The target is a FeoA family protein from Staphylococcus aureus: HGGVIPRNNEYKEKYITTILNYEPGDIVTIKRVRDNTDLLIYLSSKDISIGNEVEILSKDEMNKVIIINRNDYVIIVSYENAINMFAEK

The starting binder is an antibody Fv: VH: EVQLVESGGGLVQPGRSLTLSCGASGFPFGDYYMHWVRQAPGKGLEWVSGISSGGGYKGYADSVKGRFIISRDNAKNSLYLHMRSLTAEDTALYYCAKFPGPSRRRKPRSTYWGQGTLVTVSS VL: QSVLTQPPSVSAAPGQKVAISCSGSTSNSIELGYSWYQQFPGTAPKLLLYDVNKRPSGIPDRFSGSKSGTSATLGITGLQTGDEAVYFCSTLEVTSQAILFGGGTKLTVL

Here is the predicted structure of the unmutated complex.
Amino acid sequence: HGGVIPRNNEYKEKYITTILNYEPGDIVTIKRVRDNTDLLIYLSSKDISIGNEVEILSKDEMNKVIIINRNDYVIIVSYENAINMFAEK
Amino acid sequence: EVQLVESGGGLVQPGRSLTLSCGASGFPFGDYYMHWVRQAPGKGLEWVSGISSGGGYKGYADSVKGRFIISRDNAKNSLYLHMRSLTAEDTALYYCAKFPGPSRRRKPRSTYWGQGTLVTVSS
Amino acid sequence: QSVLTQPPSVSAAPGQKVAISCSGSTSNSIELGYSWYQQFPGTAPKLLLYDVNKRPSGIPDRFSGSKSGTSATLGITGLQTGDEAVYFCSTLEVTSQAILFGGGTKLTVL
């Protein structure tokens, strides 16, 4: 509760929230992308990097996608990829 | 002042190729999705192609797939449309454009259009 | 295939009001809002409204927008002869990331 909770057999400093845990209208900064080379390449091709701000536009539970806005263009992210993208307000 | 200036249009015979250019200034061009939109004389607007800020994603209207290639050079603030196998149906004024993205926030969104460059495909 | 449908023309007298409809669906279930463009002969289109009902700076409040389901509406009150133009609705098609345009509506102010 007040300390580091171990994951992967080592202590972690704190839990970082994924982009799926935010609501439409939130502006968040991408802080971490879980180790996934294909996801990193994909995000780079969409002009998304760690440190960038994005706006959460919508979450489509039926199609399992989250839609985000980056600099006046829309990026569609599958939930499968979004759970690997950690962000803070 | 934001400017988008298209060039490279002209009269060309069917089956030939042509390359359009768009020079951008006054905004951070390399950060944005850019588009080509065309308008045939007396007709409506038709989206032709779009390209992501880094150039990794390119989209095309069905009417131009396989014949047109969009590209950009962010160091030169330039957008290109390489057109091959032109037909009379490609005759139009071609605009370089940036469109507003949707937002749930109350901040202004910008749109920019050039004045267009005319492509006439005629025998 | 996604299509945006507009009436080809509308008309009304100066001082009156008019509504221009834009009906259609995208190839996805997610609505990203509608934009409206005004185009005078020989000029590039000009952004009139974005996100259904938001006006950029310099657009008077007699231009308004609304949406109901998959249908968007541009409303113009206090019509002026200078409002004669073609009006296009537009939206992003999420699956193709293409910009869809309606066929355009020619407004005549009689």
């Amino acid at each position: 509760h007040g300390g580091v909770i171990p994951r992967n057999n080592e202590y972690k400093e704190k839990y970082i929230t994924t982009i799926l845990n935010y609501e439409p209208g939130d502006i968040v900064t991408i802080k971490r992308v879980r180790d996934n080379t294909d996801l990193l390449i994909y995000l780079s091709s969409k002009d998304i990097s760690i440190g960038n701000e994005v706006e959460i536009l919508s979450k489509d539970e039926m199609n399992k996608v989250i839609i985000i806005n980056r600099n006046d263009y829309v990026i569609i992210v599958s939930y499968e990829n979004a759970i690997n993208m950690f962000a803070e307000k | 002042e934001v400017q988008l200036v298209e060039s490279g249009g002209g009269l060309v015979q069917p089956g030939r190729s042509l390359t359009l250019s768009c020079g951008a200034s006054g905004f951070p061009f390399g950060d944005y999705y850019m588009h080509w939109v065309r308008q045939a004389p007396g007709k409506g607007l038709e989206w032709v192609s779009g390209i992501s800020s880094g150039g990794g994603y390119k989209g095309y209207a069905d009417s131009v797939k396989g014949r047109f290639i969009i590209s950009r050079d962010n160091a030169k603030n330039s957008l290109y449309l390489h057109m091959r196998s032109l037909t009379a149906e490609d005759t139009a004024l071609y605009y370089c454009a940036k469109f507003p993205g949707p937002s749930r926030r109350r901040k202004p969104r910008s749109t920019y259009w050039g004045q267009g460059t005319l492509v006439t495909v005629s025998s | 295939q996604s299509v945006l449908t507009q009436p080809p023309s509308v008309s009304a007298a100066p001082g009156q009001k008019v509504a221009i409809s834009c009906s259609g669906s995208t190839s996805n279930s997610i609505e990203l809002g509608y934009s409206w463009y005004q185009q005078f002969p020989g000029t590039a289109p000009k952004l009139l409204l974005y996100d259904v009902n938001k006006r950029p700076s310099g657009i008077p409040d007699r231009f308004s927008g609304s949406k109901s389901g998959t249908s968007a509406t541009l409303g113009i009150t206090g019509l002026q002869t200078g409002d004669e133009a073609v009006y296009f609705c537009s939206t992003l098609e999420v699956t193709s990331q293409a910009i869809l345009f309606g066929g355009g509506t020619k407004l005549t102010v009689l």

The site centres on a target loop carrying Asn71 and Asp72 and on the strands nearby. Heavy CDR-H1 meets this loop and Tyr73, CDR-H3 reaches across Val74, Leu57 and Glu55 to Pro24 and Gly25, and the light chain covers Ile67 and Ile76.

All structures here are predicted, and every verdict on binding is computed from them rather than measured. Numbering runs sequentially along each chain. Binder residues are marked heavy or light, and unmarked residues belong to the target. Each mutant is compared with its parent, the best design so far.

What is the call on heavy D31N+S53K: keep, cut or indifferent? Indifferent; predicted binding is flat. Heavy Lys53 lies against target Asn71, whereas the serine only grazed Asp47, and heavy position 31 loses its faint touch on Asn71. Heavy Tyr33 and Pro102 gain contact with Asp72, but heavy Tyr32 leaves that loop and heavy Lys98 loses its salt bridge. Gains and losses may cancel, and the parent stays.

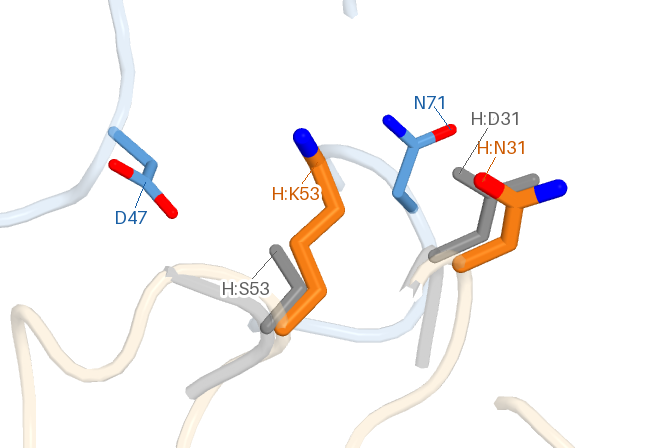
Heavy D31N+S53K near target Asp47 and Asn71, with old side chains gray, new ones orange and target residues blue. The close-ups each come from a single predicted structure, whose polar contacts are dashed; the text goes by what most predictions agree on, which may be fewer bonds.

Suppose heavy S53V were present: would the antibody become a poorer binder? No, it is predicted to be about as good as before. Like the serine, this CDR-H2 valine only brushes the target, here at Asp47, Arg70 and Asn71. It seems to find no real hydrophobic contact among these polar residues, and is not kept.

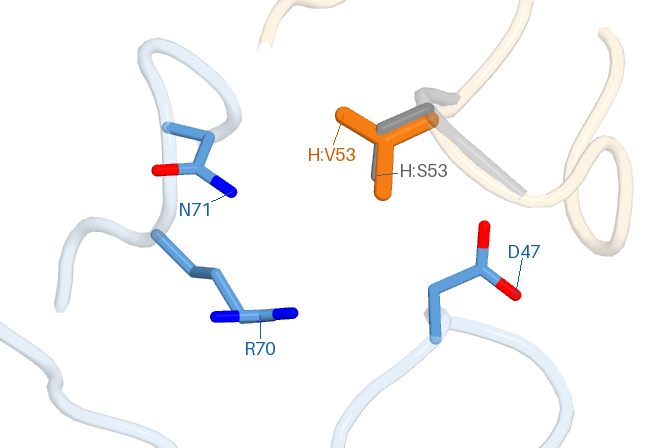
Heavy S53V beside target Asp47, Arg70 and Asn71.

Does the heavy G56R+R104G mutant lose affinity for the target? No, predicted affinity is preserved. Heavy Arg56 hydrogen-bonds to target Ser44 and rests on Asp47, where glycine offered almost nothing. Removing heavy Arg104 gives up packing on Pro24, Gly25 and Leu57 and hydrogen bonds to Glu55 and Leu57. A gain in CDR-H2 may offset a loss in CDR-H3, though the pair cannot prove it. The parent stands.

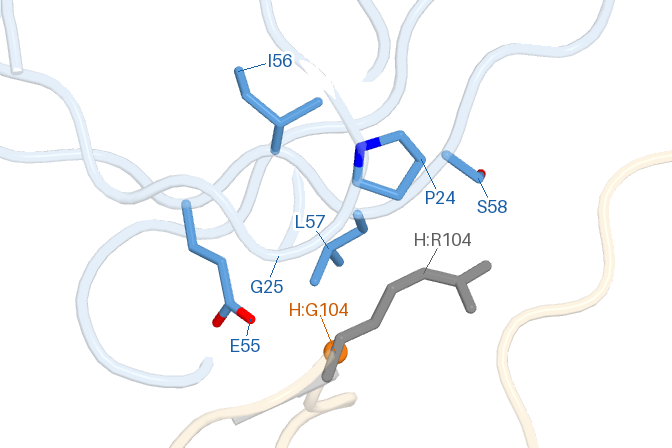
Heavy R104G near target Pro24, Gly25, Glu55 and Leu57.

How does heavy G54R affect the thermodynamic favourability of binding? In the prediction, it is essentially unaffected. The glycine had no steady contact, while heavy Arg54 packs against target Asp47 and bonds to it through its backbone. Despite the opposite charges, no salt bridge appears, and light Ser29 loses its bond to Asp60. The mutation is left behind.

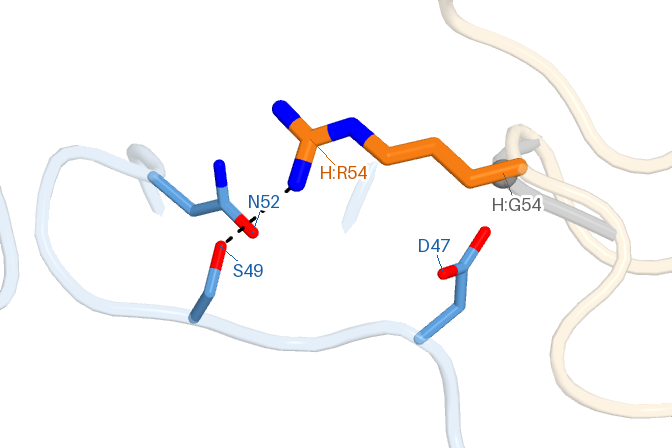
Heavy G54R with target Asp47, Ser49 and Asn52.

Keep, cut or indifferent on heavy G56D+R105P? Cut; predicted binding worsens. The mutant has no reliable pose, so only the parent offers clues. There, heavy Arg105 packs on target Ile27, bonds to the Gly25 backbone and uses its own backbone to bond to Glu55. Proline lacks both that reach and a backbone NH. Heavy Asp56 could also be repelled by Asp47, so either mutation may be responsible.

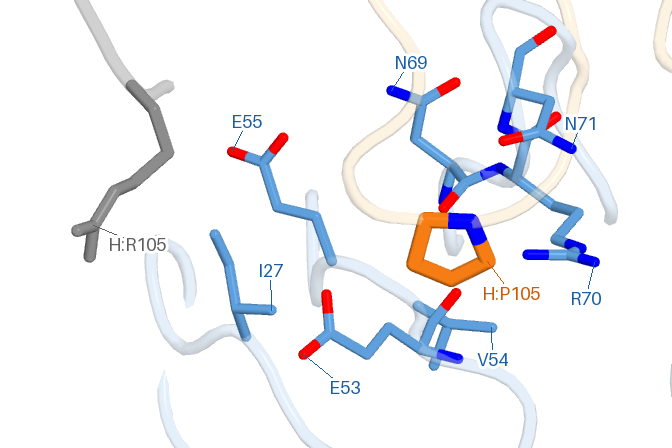
Heavy R105P overlaid near target Ile27 and Glu55.

With heavy Y57L+P100A+S103D, would this be a poorer binder? Yes, the model expects a poorer one, and cannot place it with confidence. In the parent, heavy Tyr57 merely skims target Ser45 and Lys46, and heavy Pro100 skims Asp72. Heavy Ser103, however, hydrogen-bonds to Glu55. An aspartate there would face another negative charge, a plausible cause that this triple mutation does not isolate.

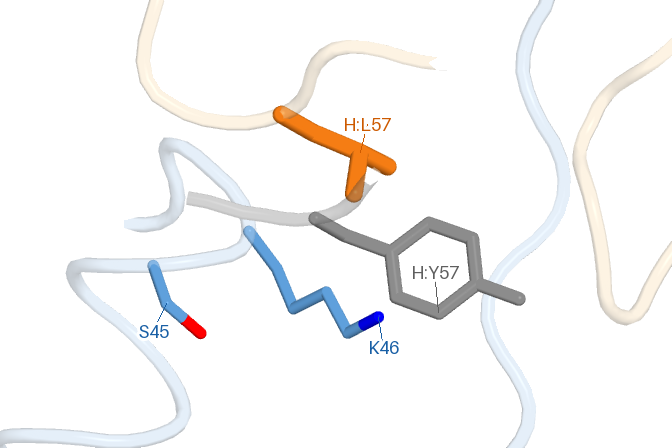
Heavy Y57L beside target Ser45 and Lys46.

Does heavy Y33S cost affinity? No, the mutant gains predicted affinity and becomes the parent. The CDR-H1 tyrosine packed on target Tyr73. Serine retains that contact and adds hydrogen bonds with the side chain and backbone of Asp72. Heavy Ser53 now bonds to Asn71 backbone to backbone, and heavy Tyr57 bonds to Lys46, although heavy Tyr32 loses its packing and heavy Lys98 its salt bridge. The smaller residue probably lets the target loop approach closely enough for these bonds.

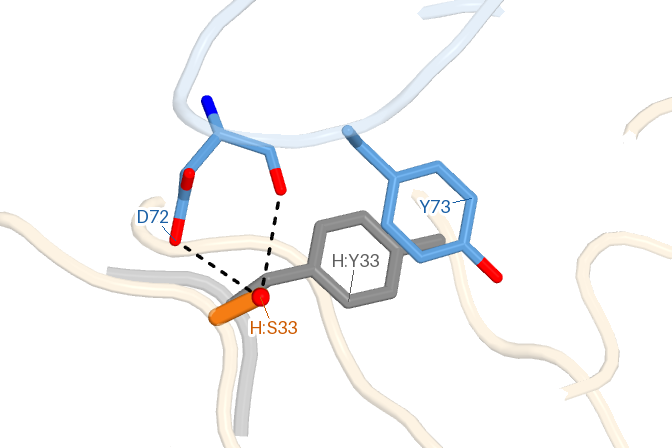
Heavy Y33S with target Asp72 and Tyr73.

What happens to the favourability of binding with heavy G56Y+P102L+S103D? It is predicted to go down, so the parent stays. No dependable pose emerges. Heavy Pro102 had rested on target Asn69, Asp72 and Val74, and leucine could loosen or crowd that part of CDR-H3. Tyrosine adds bulk where heavy Gly56 hardly met the target. Heavy Asp103 again replaces the partner of Glu55, which strengthens the suspicion of charge repulsion without settling it.

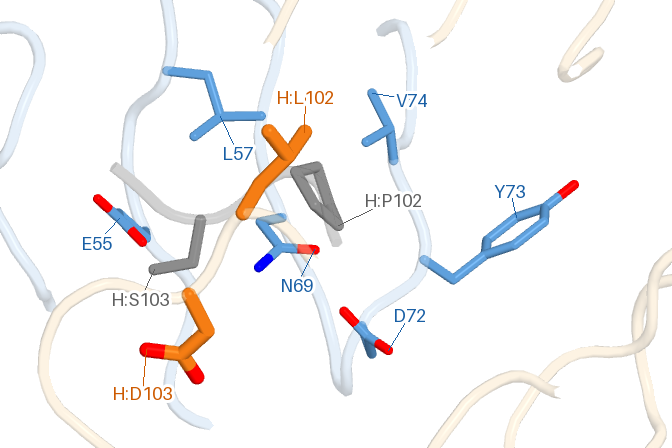
Heavy P102L+S103D near target Glu55, Asn69, Asp72 and Val74.

What is the call on heavy S33D+S53D? Cut; predicted binding worsens greatly. The pose is uncertain, but in the parent both serines hold the same target loop, heavy Ser33 at Asp72 and heavy Ser53 at Asn71. Aspartate cannot normally donate a side-chain hydrogen bond as serine does, and these two would bring negative charge close to Asp72.

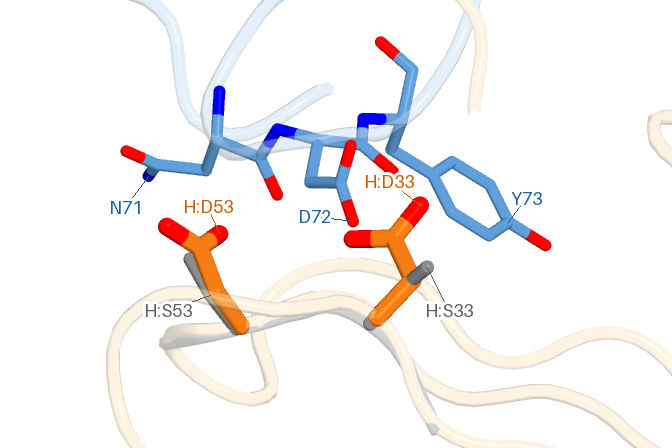
Heavy S33D+S53D overlaid near target Asn71, Asp72 and Tyr73.

Suppose light V94M were present: would binding be poorer? Yes, it is predicted to be poorer, and valine stays. This CDR-L3 valine sits on target Val74 and Ile76. Methionine keeps Ile76 but trades Val74 for Ile67, while heavy Ser33 loses a bond to Asp72 and heavy Tyr57 lets go of Lys46. The longer side chain may shift the whole antibody, even though it is also hydrophobic.

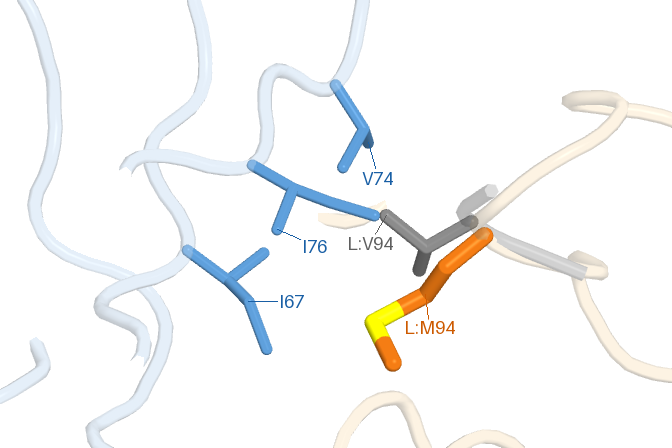
Light V94M with target Ile67, Val74 and Ile76.

Does the heavy S33T+G101L+R106A mutant lose affinity? Yes, predicted affinity is lost, and the parent is retained. Heavy Leu101 packs on target Asp72 and Tyr73, where glycine made only glancing contact with Asp72. Heavy Thr33 lacks the serine's hydrogen bonds, and heavy Ser53 loses its backbone pairing with Asn71. Heavy position 106 has no steady contact either way. Added bulk at heavy 33 or 101 may hold the loop away.

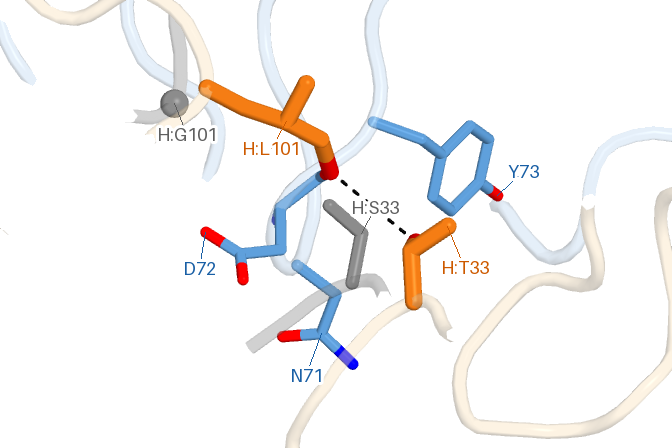
Heavy S33T+G101L near target Asn71, Asp72 and Tyr73.

How is the favourability of binding affected by heavy S52N+S103Y+R105Q? The computed value goes down, and none of the mutations is kept. Heavy Asn52 packs on target Tyr73 as serine did. Heavy Tyr103 abandons Glu55 to bond with Asp72, and heavy Gln105 loses the arginine's hold on Gly25 and Ile27. The new bonds apparently fail to repay what CDR-H3 gives up at that edge of the site.

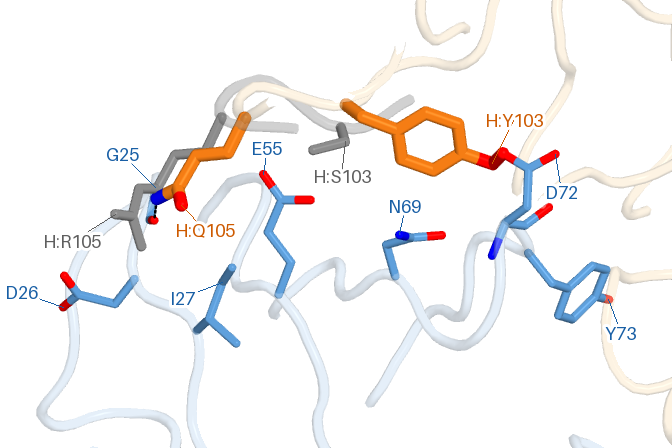
Heavy S103Y+R105Q with target Gly25, Ile27, Glu55, Asn69 and Asp72.

Keep, cut or indifferent on heavy Y32H+G56L? Keep; predicted binding improves greatly, making this the parent. Heavy His32 packs against and hydrogen-bonds to target Asp72, which the tyrosine scarcely reached, while heavy Ser33 gives up its bonds there. Heavy Leu56 rests on Asp47, and heavy Ser52 and the heavy Gly54 backbone now bond to that aspartate. Histidine is a suitable donor for a carboxylate, and leucine may help seat CDR-H2, but their shares of the gain cannot be separated.

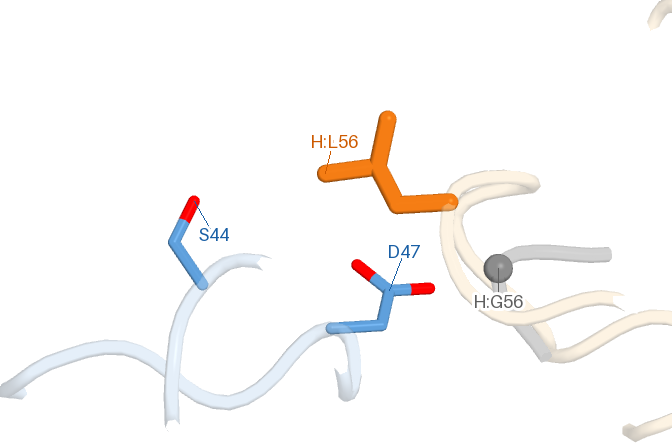
Heavy G56L beside target Ser44 and Asp47.

Would heavy S33K+G101P make a poorer binder? Yes, a much poorer one in the prediction, so both are dropped. Each position has only marginal contact with target Asp72 before and after, and the lysine forms no salt bridge. The losses lie nearby: heavy His32 stops bonding to Asp72 and heavy Ser52 leaves Asp47. A long lysine or a rigid proline may disturb how the neighbouring loops settle.

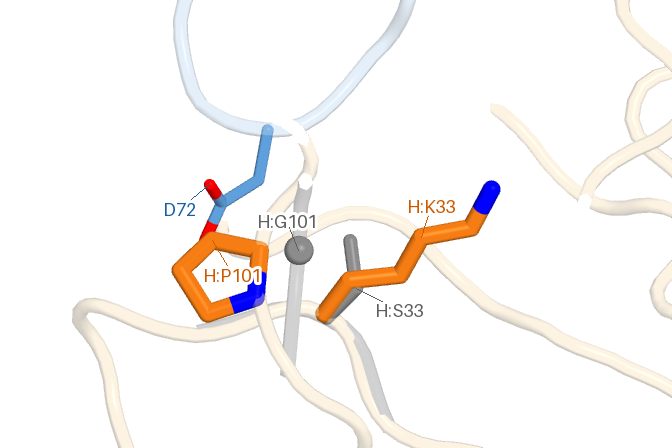
Heavy S33K+G101P near target Asp72.

Does heavy L56Y+G101P, together with light S29N, cost affinity? Yes, a great deal of predicted affinity is lost, and the parent stands. Heavy Tyr56 still packs on target Asp47, but heavy Ser52 and Gly54 no longer bond to it. Light Asn29 loses the serine's bond to Asp60, and heavy Pro101 still only grazes Asp72. Both mutants carrying G101P fall steeply, suggesting that glycine's flexibility matters, though the proline is never tested alone.

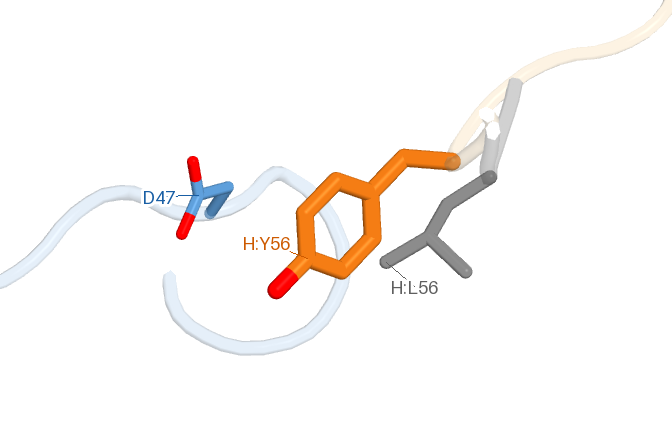
Heavy L56Y beside target Asp47.

What does heavy S53P+Y57V+P100A do to the favourability of binding? It is predicted to go up, and the mutations are kept. Heavy Pro53 packs on target Arg70 and Tyr73, where serine made only light contacts. Heavy Val57 keeps Lys46 but releases Tyr73, and heavy Ala100 just reaches Asp72. In CDR-H1, heavy Asp31 gains a salt bridge to Arg70, heavy His32 packs on Asn71 and the heavy Ser33 backbone bonds to Asp72. Proline may supply a compact, rigid packing surface, but the credit belongs to the set.

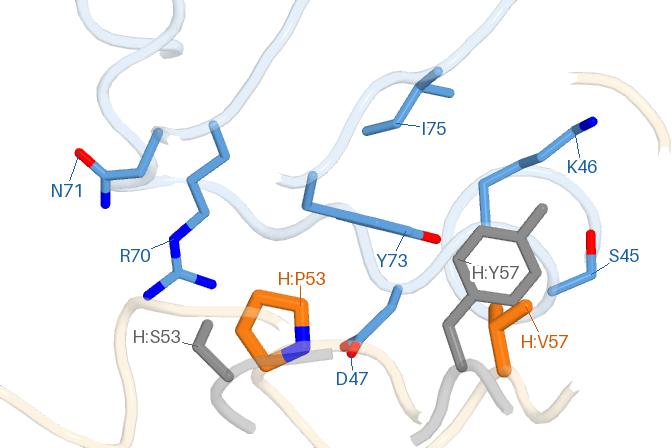
Heavy S53P+Y57V near target Lys46, Arg70 and Tyr73.

The best design carries heavy Y32H+Y33S+S53P+G56L+Y57V+P100A and an unchanged light chain. It has a confidently modelled interface and is predicted to bind far better than the starting antibody.

Its sequence is: VH: EVQLVESGGGLVQPGRSLTLSCGASGFPFGDHSMHWVRQAPGKGLEWVSGISPGGLVKGYADSVKGRFIISRDNAKNSLYLHMRSLTAEDTALYYCAKFAGPSRRRKPRSTYWGQGTLVTVSS VL: QSVLTQPPSVSAAPGQKVAISCSGSTSNSIELGYSWYQQFPGTAPKLLLYDVNKRPSGIPDRFSGSKSGTSATLGITGLQTGDEAVYFCSTLEVTSQAILFGGGTKLTVL

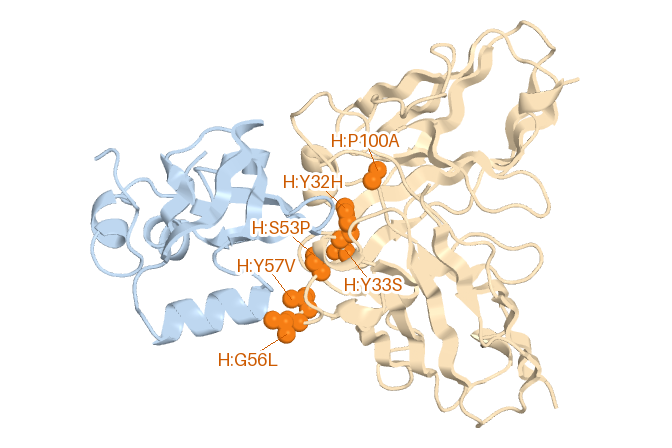
The final complex, with the target pale blue, the binder pale orange and side chains that differ from the start shown as orange spheres.

For this target, the predictions favour a close fit and hydrogen-bond donors around its acidic residues. At Asp72, that means histidine at heavy 32, a small serine at heavy 33 and room left by heavy Gly101. At Asp47, heavy Ser52 and the backbones of heavy Gly54 and Gly55 supply the bonds, with heavy Leu56 packed alongside. Compact heavy Pro53 and Val57 cover Tyr73, Arg70 and Lys46. Only Y33S shows a gain on its own.

The models also favour retaining heavy Pro102 on Val74, heavy Ser103 on Glu55, heavy Arg105 on Gly25 and Ile27, and a short hydrophobic valine at light 94 on Val74 and Ile76. Heavy Arg104 makes broad contact, yet can be lost at no net predicted cost alongside G56R.

They disfavour new aspartates near Asp47, Glu55 or Asp72, larger residues at heavy 33 or light 94, and proline at heavy 101 or 105, although most of these warnings rest on combined mutations. Charge appears to pay only where it meets a partner, as heavy Asp31 meets Arg70, and simply adding lysine or arginine near the acidic residues brings no predicted gain.